The binder covered a largely acidic surface of an antibiotic biosynthesis monooxygenase from Rhodobacterales, made mostly of loops and the strands beside them. All structures here were computed, and every effect on binding was estimated from those models rather than measured.

Target sequence: MRCVTITYEYEGDDMVWVANCEAFINAVGNDPGAAGFSYQVAVADDGITRVHWGRWNSDAVLRHVQAQEYFKTFDAKLRQMADGPLTTITGEMRDHTDDWHARAPDAAYPDPSLPE

Starting minibinder, 81 residues: NRNDEDMTEAEQREKLRSILGNQETRIQALLQRLPTDESMEEILRTLAESQAMAESGDFNYQETKQKVKELIRLVFQAEQR

Computed backbone of the complex, before any changes:
Amino acid sequence: MRCVTITYEYEGDDMVWVANCEAFINAVGNDPGAAGFSYQVAVADDGITRVHWGRWNSDAVLRHVQAQEYFKTFDAKLRQMADGPLTTITGEMRDHTDDWHARAPDAAYPDPSLPE
Amino acid sequence: NRNDEDMTEAEQREKLRSILGNQETRIQALLQRLPTDESMEEILRTLAESQAMAESGDFNYQETKQKVKELIRLVFQAEQR
């Protein structure tokens, strides 16, 4: 499984950045050919640095996503909007925990041996 | 599209004015939901200083940009409250 981390500074309108990221995330979620492609975006505590994480289970899945118009639009806008260079680090994913949703943010599966 | 070194002074000022306009909108939203405490007073002072630096006859792009980055950080942190 391959992965990518992208970091860059963004000083523009936050609503524009959110809309561009949301459009990409939703398009990936609606694309059956993107099954096995995962992507997350974040704002660092400085309010300026943006961090993207992507991972895919095969080269074919990545090539499918990169061929889509929604990816080309996102990539072009991102490169236009960034207030400096993009730092891109690619790699091989060696280990991970389960998905954060699978770890239930509360006691969604209470132990029946507990008093309450 | 252009790095900071390729910009004229007029382009640098206009970029900083655009950024400050975005922060003003965010600050107005914060003022509607947060009390005017020391943190919010610091934000308002930093905004005023950034605006004065951007319009200064002795304009220094890098110093003004650092002040604006400080403002963005303060605004972002206040938005998490």

On the binder's first helix, Lys15 formed a salt bridge with target Asp83, while Ile19 and Asn22 rested against target Glu11 and Asp13, respectively. On its third helix, Lys69 paired with target Glu9, and Ile72, Arg73 and Phe76 lay along the target stretch from Val43 to Ile48.

The first design combined binder Lys69 to Met with Ile72 to Phe, and was predicted to bind far more weakly. Lys69 had paired with target Glu9 and Ile72 had fitted against target Gly47 and Ile48, but the variant could not be placed reliably. Lost charge or added bulk could have been responsible.

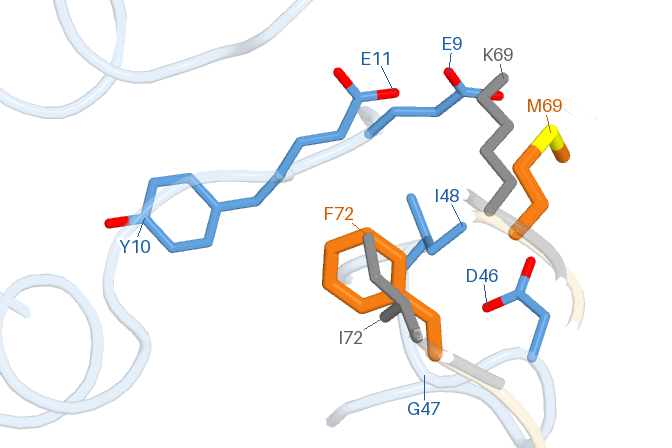
Binder Lys69 to Met and Ile72 to Phe are shown near target Glu9, Gly47 and Ile48, with old side chains gray, new ones orange and target residues blue. Dashes in these pictures mark polar contacts in a single prediction; only those that persist from model to model count as bonds in the text.

Swapping binder Phe76 to Leu also gave much weaker predicted binding. The ring had lain against target Val43, Asp45 and Gly47, and without it no convincing complex emerged. Since leucine is hydrophobic too, the site probably needed the ring's size or flat face.

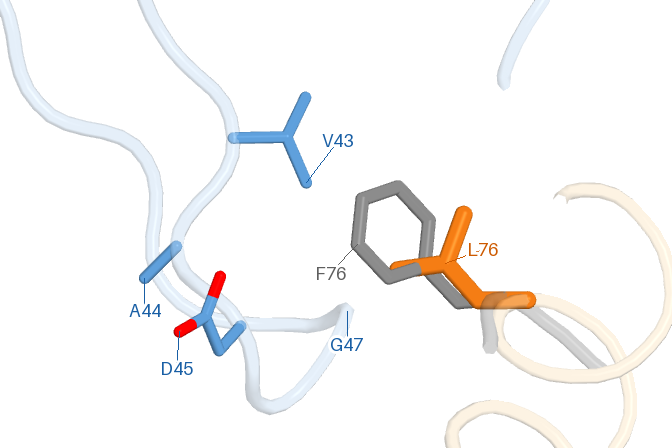
Binder Phe76 to Leu is shown beside target Val43, Asp45 and Gly47.

With Lys15 to Arg and Asn22 to Phe on its first helix, the binder was predicted to bind more tightly. Arg15 kept the salt bridge to target Asp83 and also paired with Glu11, while Phe22 covered target Gly12 as well as Asp13. Arginine can span neighboring carboxylates, and a ring can lie on the backbone that glycine leaves exposed, though this design could not separate the effects. Both swaps entered the baseline, the best design so far.

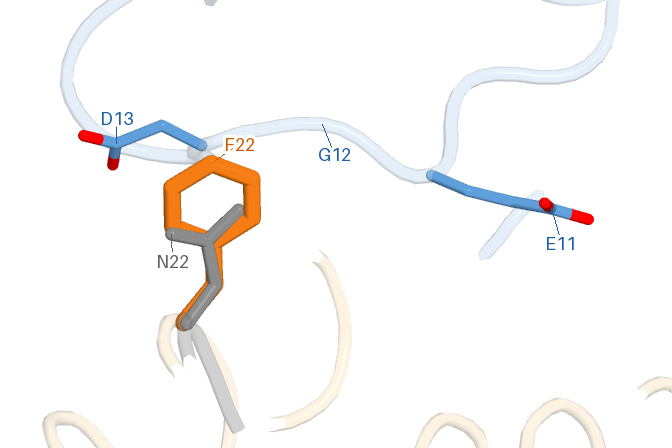
Binder Asn22 to Phe appears with target Glu11, Gly12 and Asp13.

Binder Leu44 to Arg, on the second helix, left predicted binding about the same. Neither side chain kept up any contact with the target, so the added charge apparently found no partner. The baseline retained leucine.

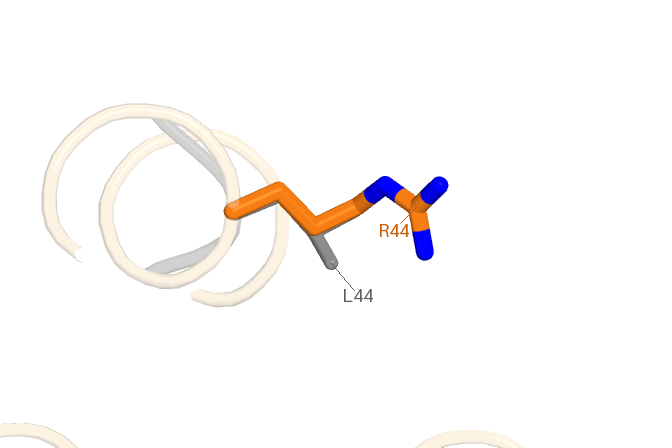
Binder Leu44 to Arg is shown with no target residue close enough to draw.

A design pairing binder Arg15 to Glu with Lys65 to Gly was predicted to bind far more weakly. Arg15 had bridged target Glu11 and Asp83, whereas Lys65 had only grazed Glu11, and the variant had no dependable docked position. A carboxylate between acidic residues would plausibly be repelled, but glycine could also have loosened the third helix.

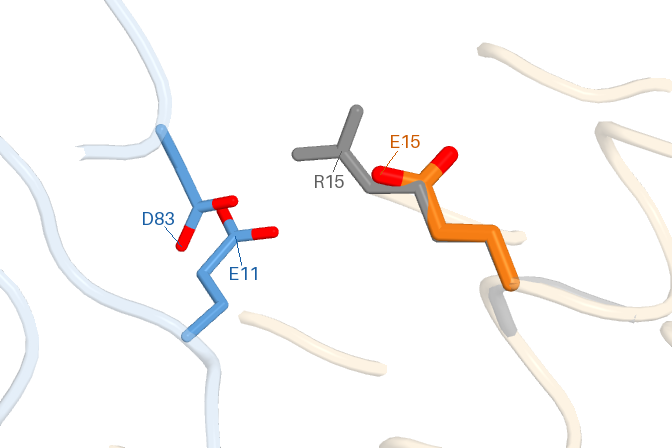
Binder Arg15 to Glu is shown near target Glu11 and Asp83, with the variant laid onto the earlier design's pose.

Predicted binding fell sharply with binder Phe76 to Arg. The ring's contacts with target Val43, Asp45 and Gly47 gave way to a complex too uncertain to interpret. Despite the nearby aspartates, this spot seemed to call for aromatic packing more than for positive charge.

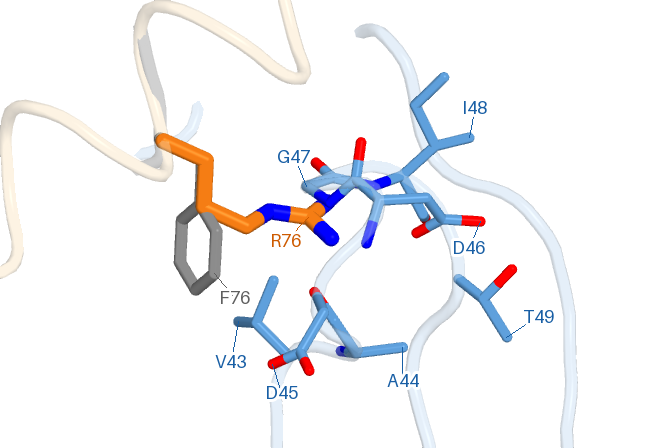
Binder Phe76 to Arg is overlaid on the earlier design's pose, alongside target Val43 through Thr49.

Binder Lys69 to His together with Phe76 to Tyr was predicted to bind about as tightly as the baseline. Tyr76 touched the same target residues as phenylalanine, consistent with a preference for a ring. His69 lost the salt bridge to target Glu9, but stayed against Ile48 and both touched and hydrogen-bonded to Glu11, which may have compensated. Neither swap was kept.

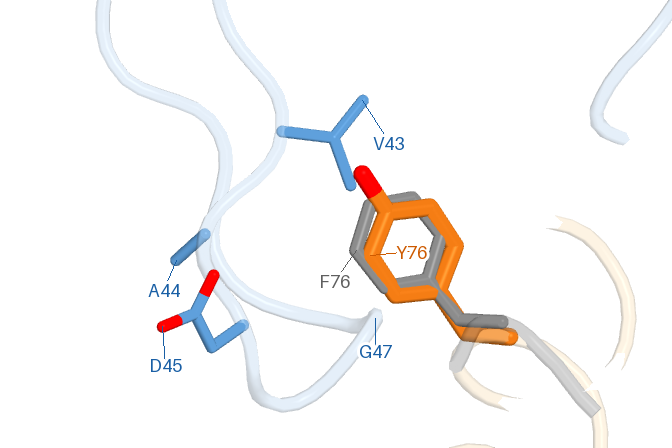
Binder Phe76 to Tyr appears beside target Val43, Asp45 and Gly47.

In the binder's N-terminal loop, Asn3 to Leu made no real difference to predicted binding. Neither residue held on to the target. Binder Asn1 did settle against target Ala82 and hydrogen-bond to its backbone, but this brought no evident benefit, and the swap was dropped.

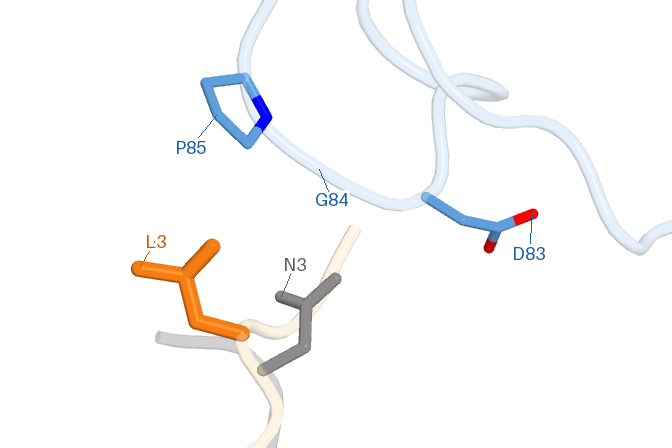
Binder Asn3 to Leu is drawn with target Asp83, Gly84 and Pro85.

The design carrying binder Lys69 to Gly was predicted to bind more weakly. Removing the side chain abolished the salt bridge with target Glu9 and left only a glancing touch on Ile48. Those losses, with nothing to replace them, probably explained the result, although glycine's poor helix propensity may have contributed.

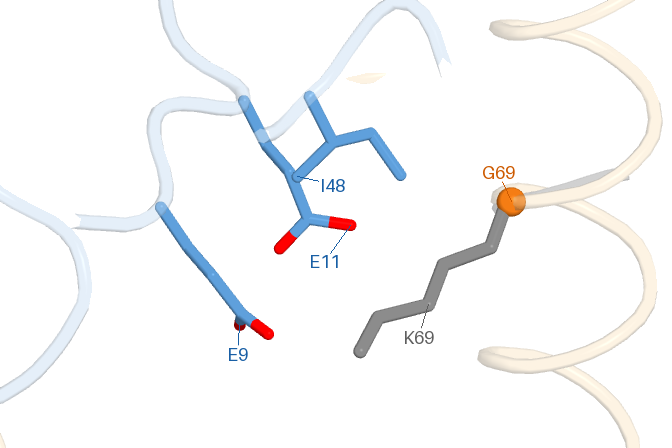
Binder Lys69 to Gly is shown with target Glu9, Glu11 and Ile48.

At the same binder position, Lys69 to Arg was predicted to bind more tightly. Where lysine had paired only with target Glu9, arginine engaged Glu9 and Glu11 while still leaning on Ile48. Its longer reach and broad guanidinium group seemed well matched to these neighboring glutamates. Arg69 joined the baseline.

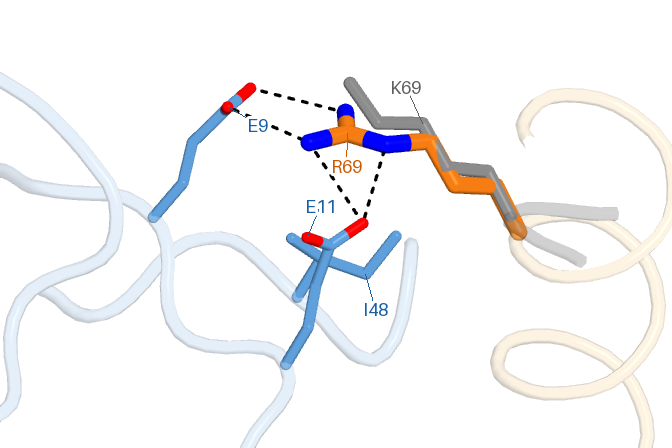
Binder Lys69 to Arg is shown with target Glu9, Glu11 and Ile48.

Combining binder Phe22 to Tyr and Ile72 to Met left predicted binding essentially unchanged. Tyrosine covered target Gly12 and Asp13 just as phenylalanine had. Ile72 had touched target Glu11, Gly47 and Ile48 in this baseline, and methionine retained Glu11 and Ile48. Both swaps largely preserved the character of the side chain, which may be why the pair was tolerated, but neither was carried forward.

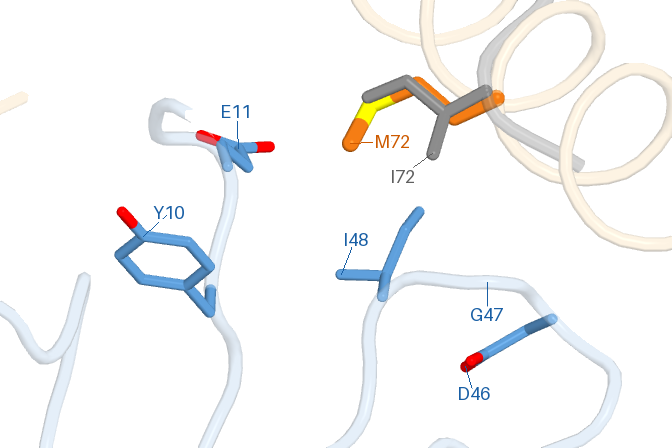
Binder Ile72 to Met appears among target Glu11, Gly47 and Ile48.

At the binder's very tip, Asn1 to Tyr gave a design predicted to bind more tightly. The baseline's asparagine had made no lasting contact, whereas tyrosine lay against target Ala82, Gly84 and Pro85, and its backbone hydrogen-bonded to that of target Arg79. Such a bond needs no particular side chain, so the ring's packing presumably held the terminus where it could form. Tyr1 became part of the baseline.

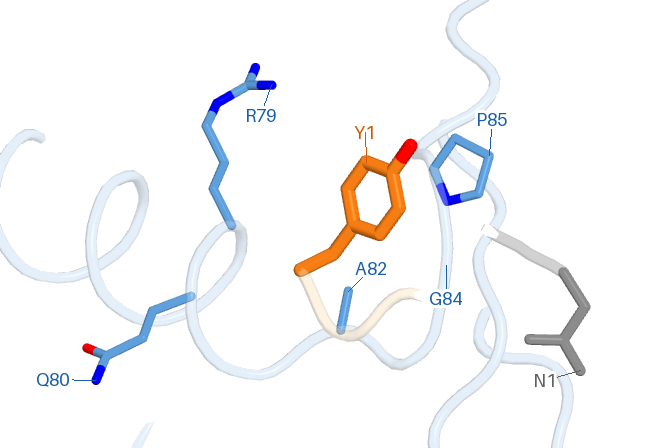
Binder Asn1 to Tyr is shown near target Arg79, Ala82, Gly84 and Pro85, with the old binder laid onto the new pose.

Binder Ala29 to Leu was predicted to bind neither more tightly nor more weakly. This first-helix position had no stable contact with the target before or after, so the larger side chain apparently had nothing to work with. Alanine stayed.

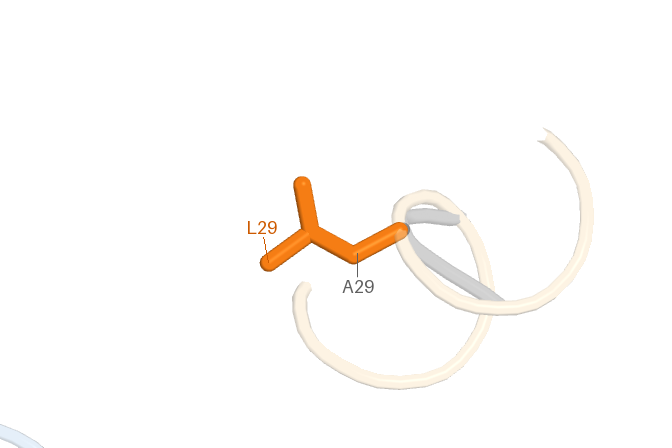
Binder Ala29 to Leu appears without target residues, none being near enough to draw.

Reverting binder Phe22 to Asn weakened predicted binding. Asparagine still touched target Asp13 but no longer covered Gly12, and a new contact between binder Tyr1 and target Asp83 did not make up the difference. Because binder Arg15 remained in place, this design showed that the ring contributed in its own right, and Phe22 was retained.

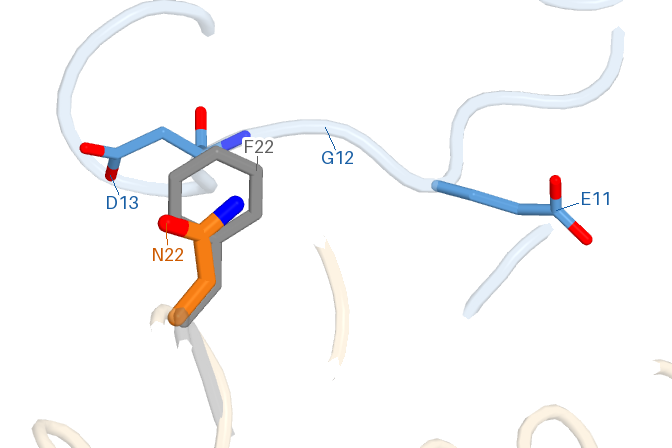
Binder Phe22 to Asn is drawn beside target Glu11, Gly12 and Asp13.

Predicted binding held level with Met7 to Leu in the binder's N-terminal loop. Neither residue engaged the target persistently, and the baseline stayed as it was.

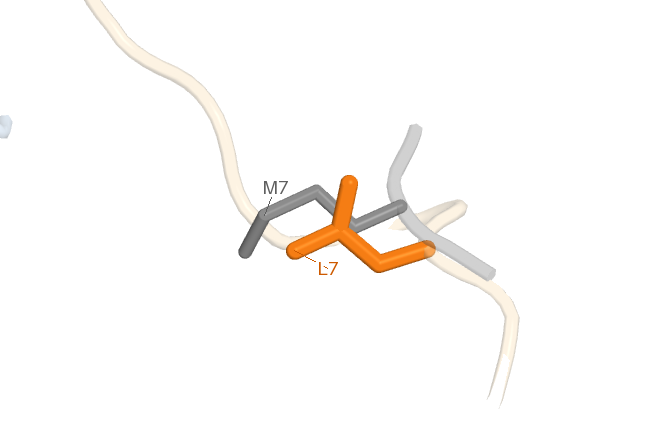
Binder Met7 to Leu is shown with no target residue in drawing range.

Ala54 to Val, on the binder's second helix, was likewise neutral for predicted binding. Valine made no more lasting contact with the target than alanine had, and it was not adopted.

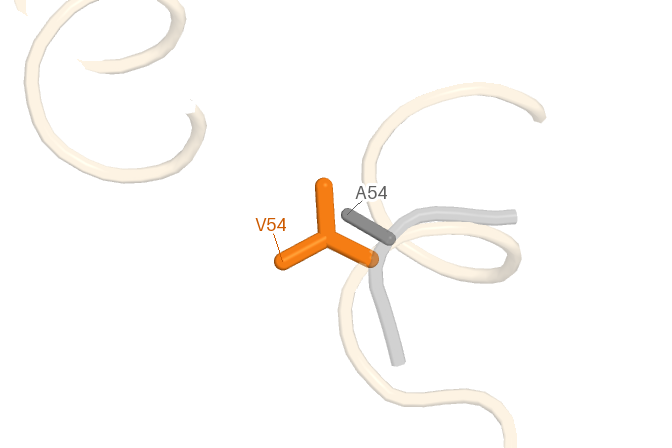
Binder Ala54 to Val is shown with no target residue near enough to include.

With Ile72 to Lys, the binder was predicted to bind far more weakly. Isoleucine had sat against target Gly47 and Ile48. Lysine kept Ile48, lost Gly47 and hydrogen-bonded to the backbone of target Tyr10, while binder Arg26 gained a salt bridge with target Asp14. These contacts alone did not explain so large a loss, but partly burying a charge in place of a nonpolar side chain may have been costly.

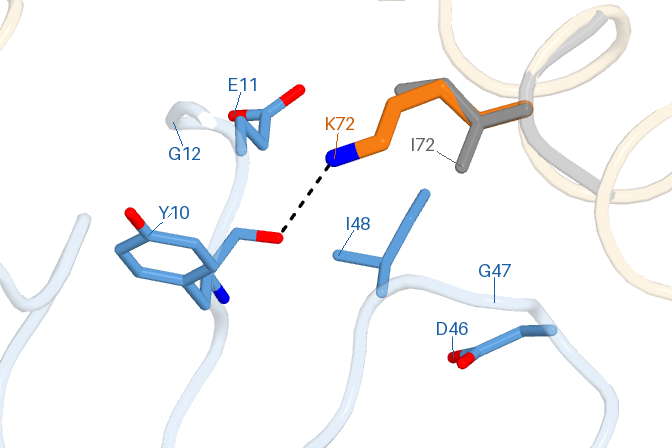
Binder Ile72 to Lys appears with target Tyr10, Gly47 and Ile48.

Binder Phe22 to Gln was predicted to bind more weakly. Glutamine touched target Asp13 and hydrogen-bonded to its backbone, yet left Gly12 uncovered, as asparagine had. A polar bond here was apparently worth less than a ring lying across the loop.

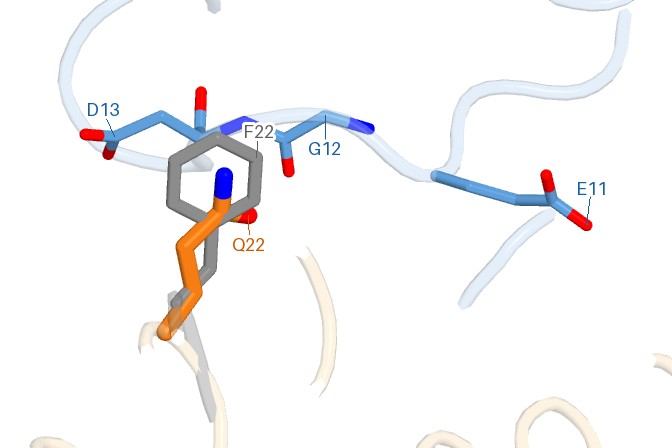
Binder Phe22 to Gln is drawn beside target Glu11, Gly12 and Asp13.

The best design overall carried the binder swaps Asn1 to Tyr, Lys15 to Arg, Asn22 to Phe and Lys69 to Arg. It was predicted to bind far more tightly than the start, with a confidently modelled interface.

Its sequence: YRNDEDMTEAEQRERLRSILGFQETRIQALLQRLPTDESMEEILRTLAESQAMAESGDFNYQETKQKVRELIRLVFQAEQR

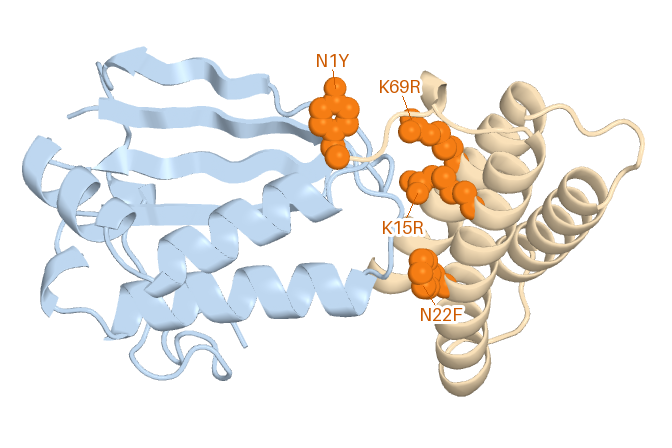
The whole final complex is shown with the target pale blue, the binder pale orange and the side chains that differ from the start as orange spheres.

Taken together, the predictions favored positive side chains placed directly opposite the target's carboxylates. Arginine was the best residue tried at binder position 69, where it reached target Glu9 and Glu11. Binder position 15 suited a basic residue facing target Asp83, although arginine's advantage over lysine was never isolated and its bridge to target Glu11 was absent from the final model.

They also favored aromatic rings over the target's glycine-containing loops: binder Phe76 on target Val43, Asp45 and Gly47, binder Phe22 on target Gly12 and Asp13, and binder Tyr1 on target Ala82, Gly84 and Pro85. Tyrosine appeared acceptable at binder positions 22 and 76, though only paired swaps tested it. Binder position 72 suited a medium-sized nonpolar side chain against target Ile48, either isoleucine or possibly methionine. Binder Ile19 and Arg73 rested on target Glu11 and Asp46, and the backbone of binder Arg2 bonded to that of target Ala82, but these positions were never varied.

The predictions argued against leucine or arginine at binder position 76, lysine at 72, polar amides at 22 and glycine at 69, as well as the pairings of Glu15 with Gly65 and Met69 with Phe72. Swaps at binder positions without target contact changed little, and even on this acidic surface, positive charge was a poor substitute for the nonpolar packing at 72 and 76.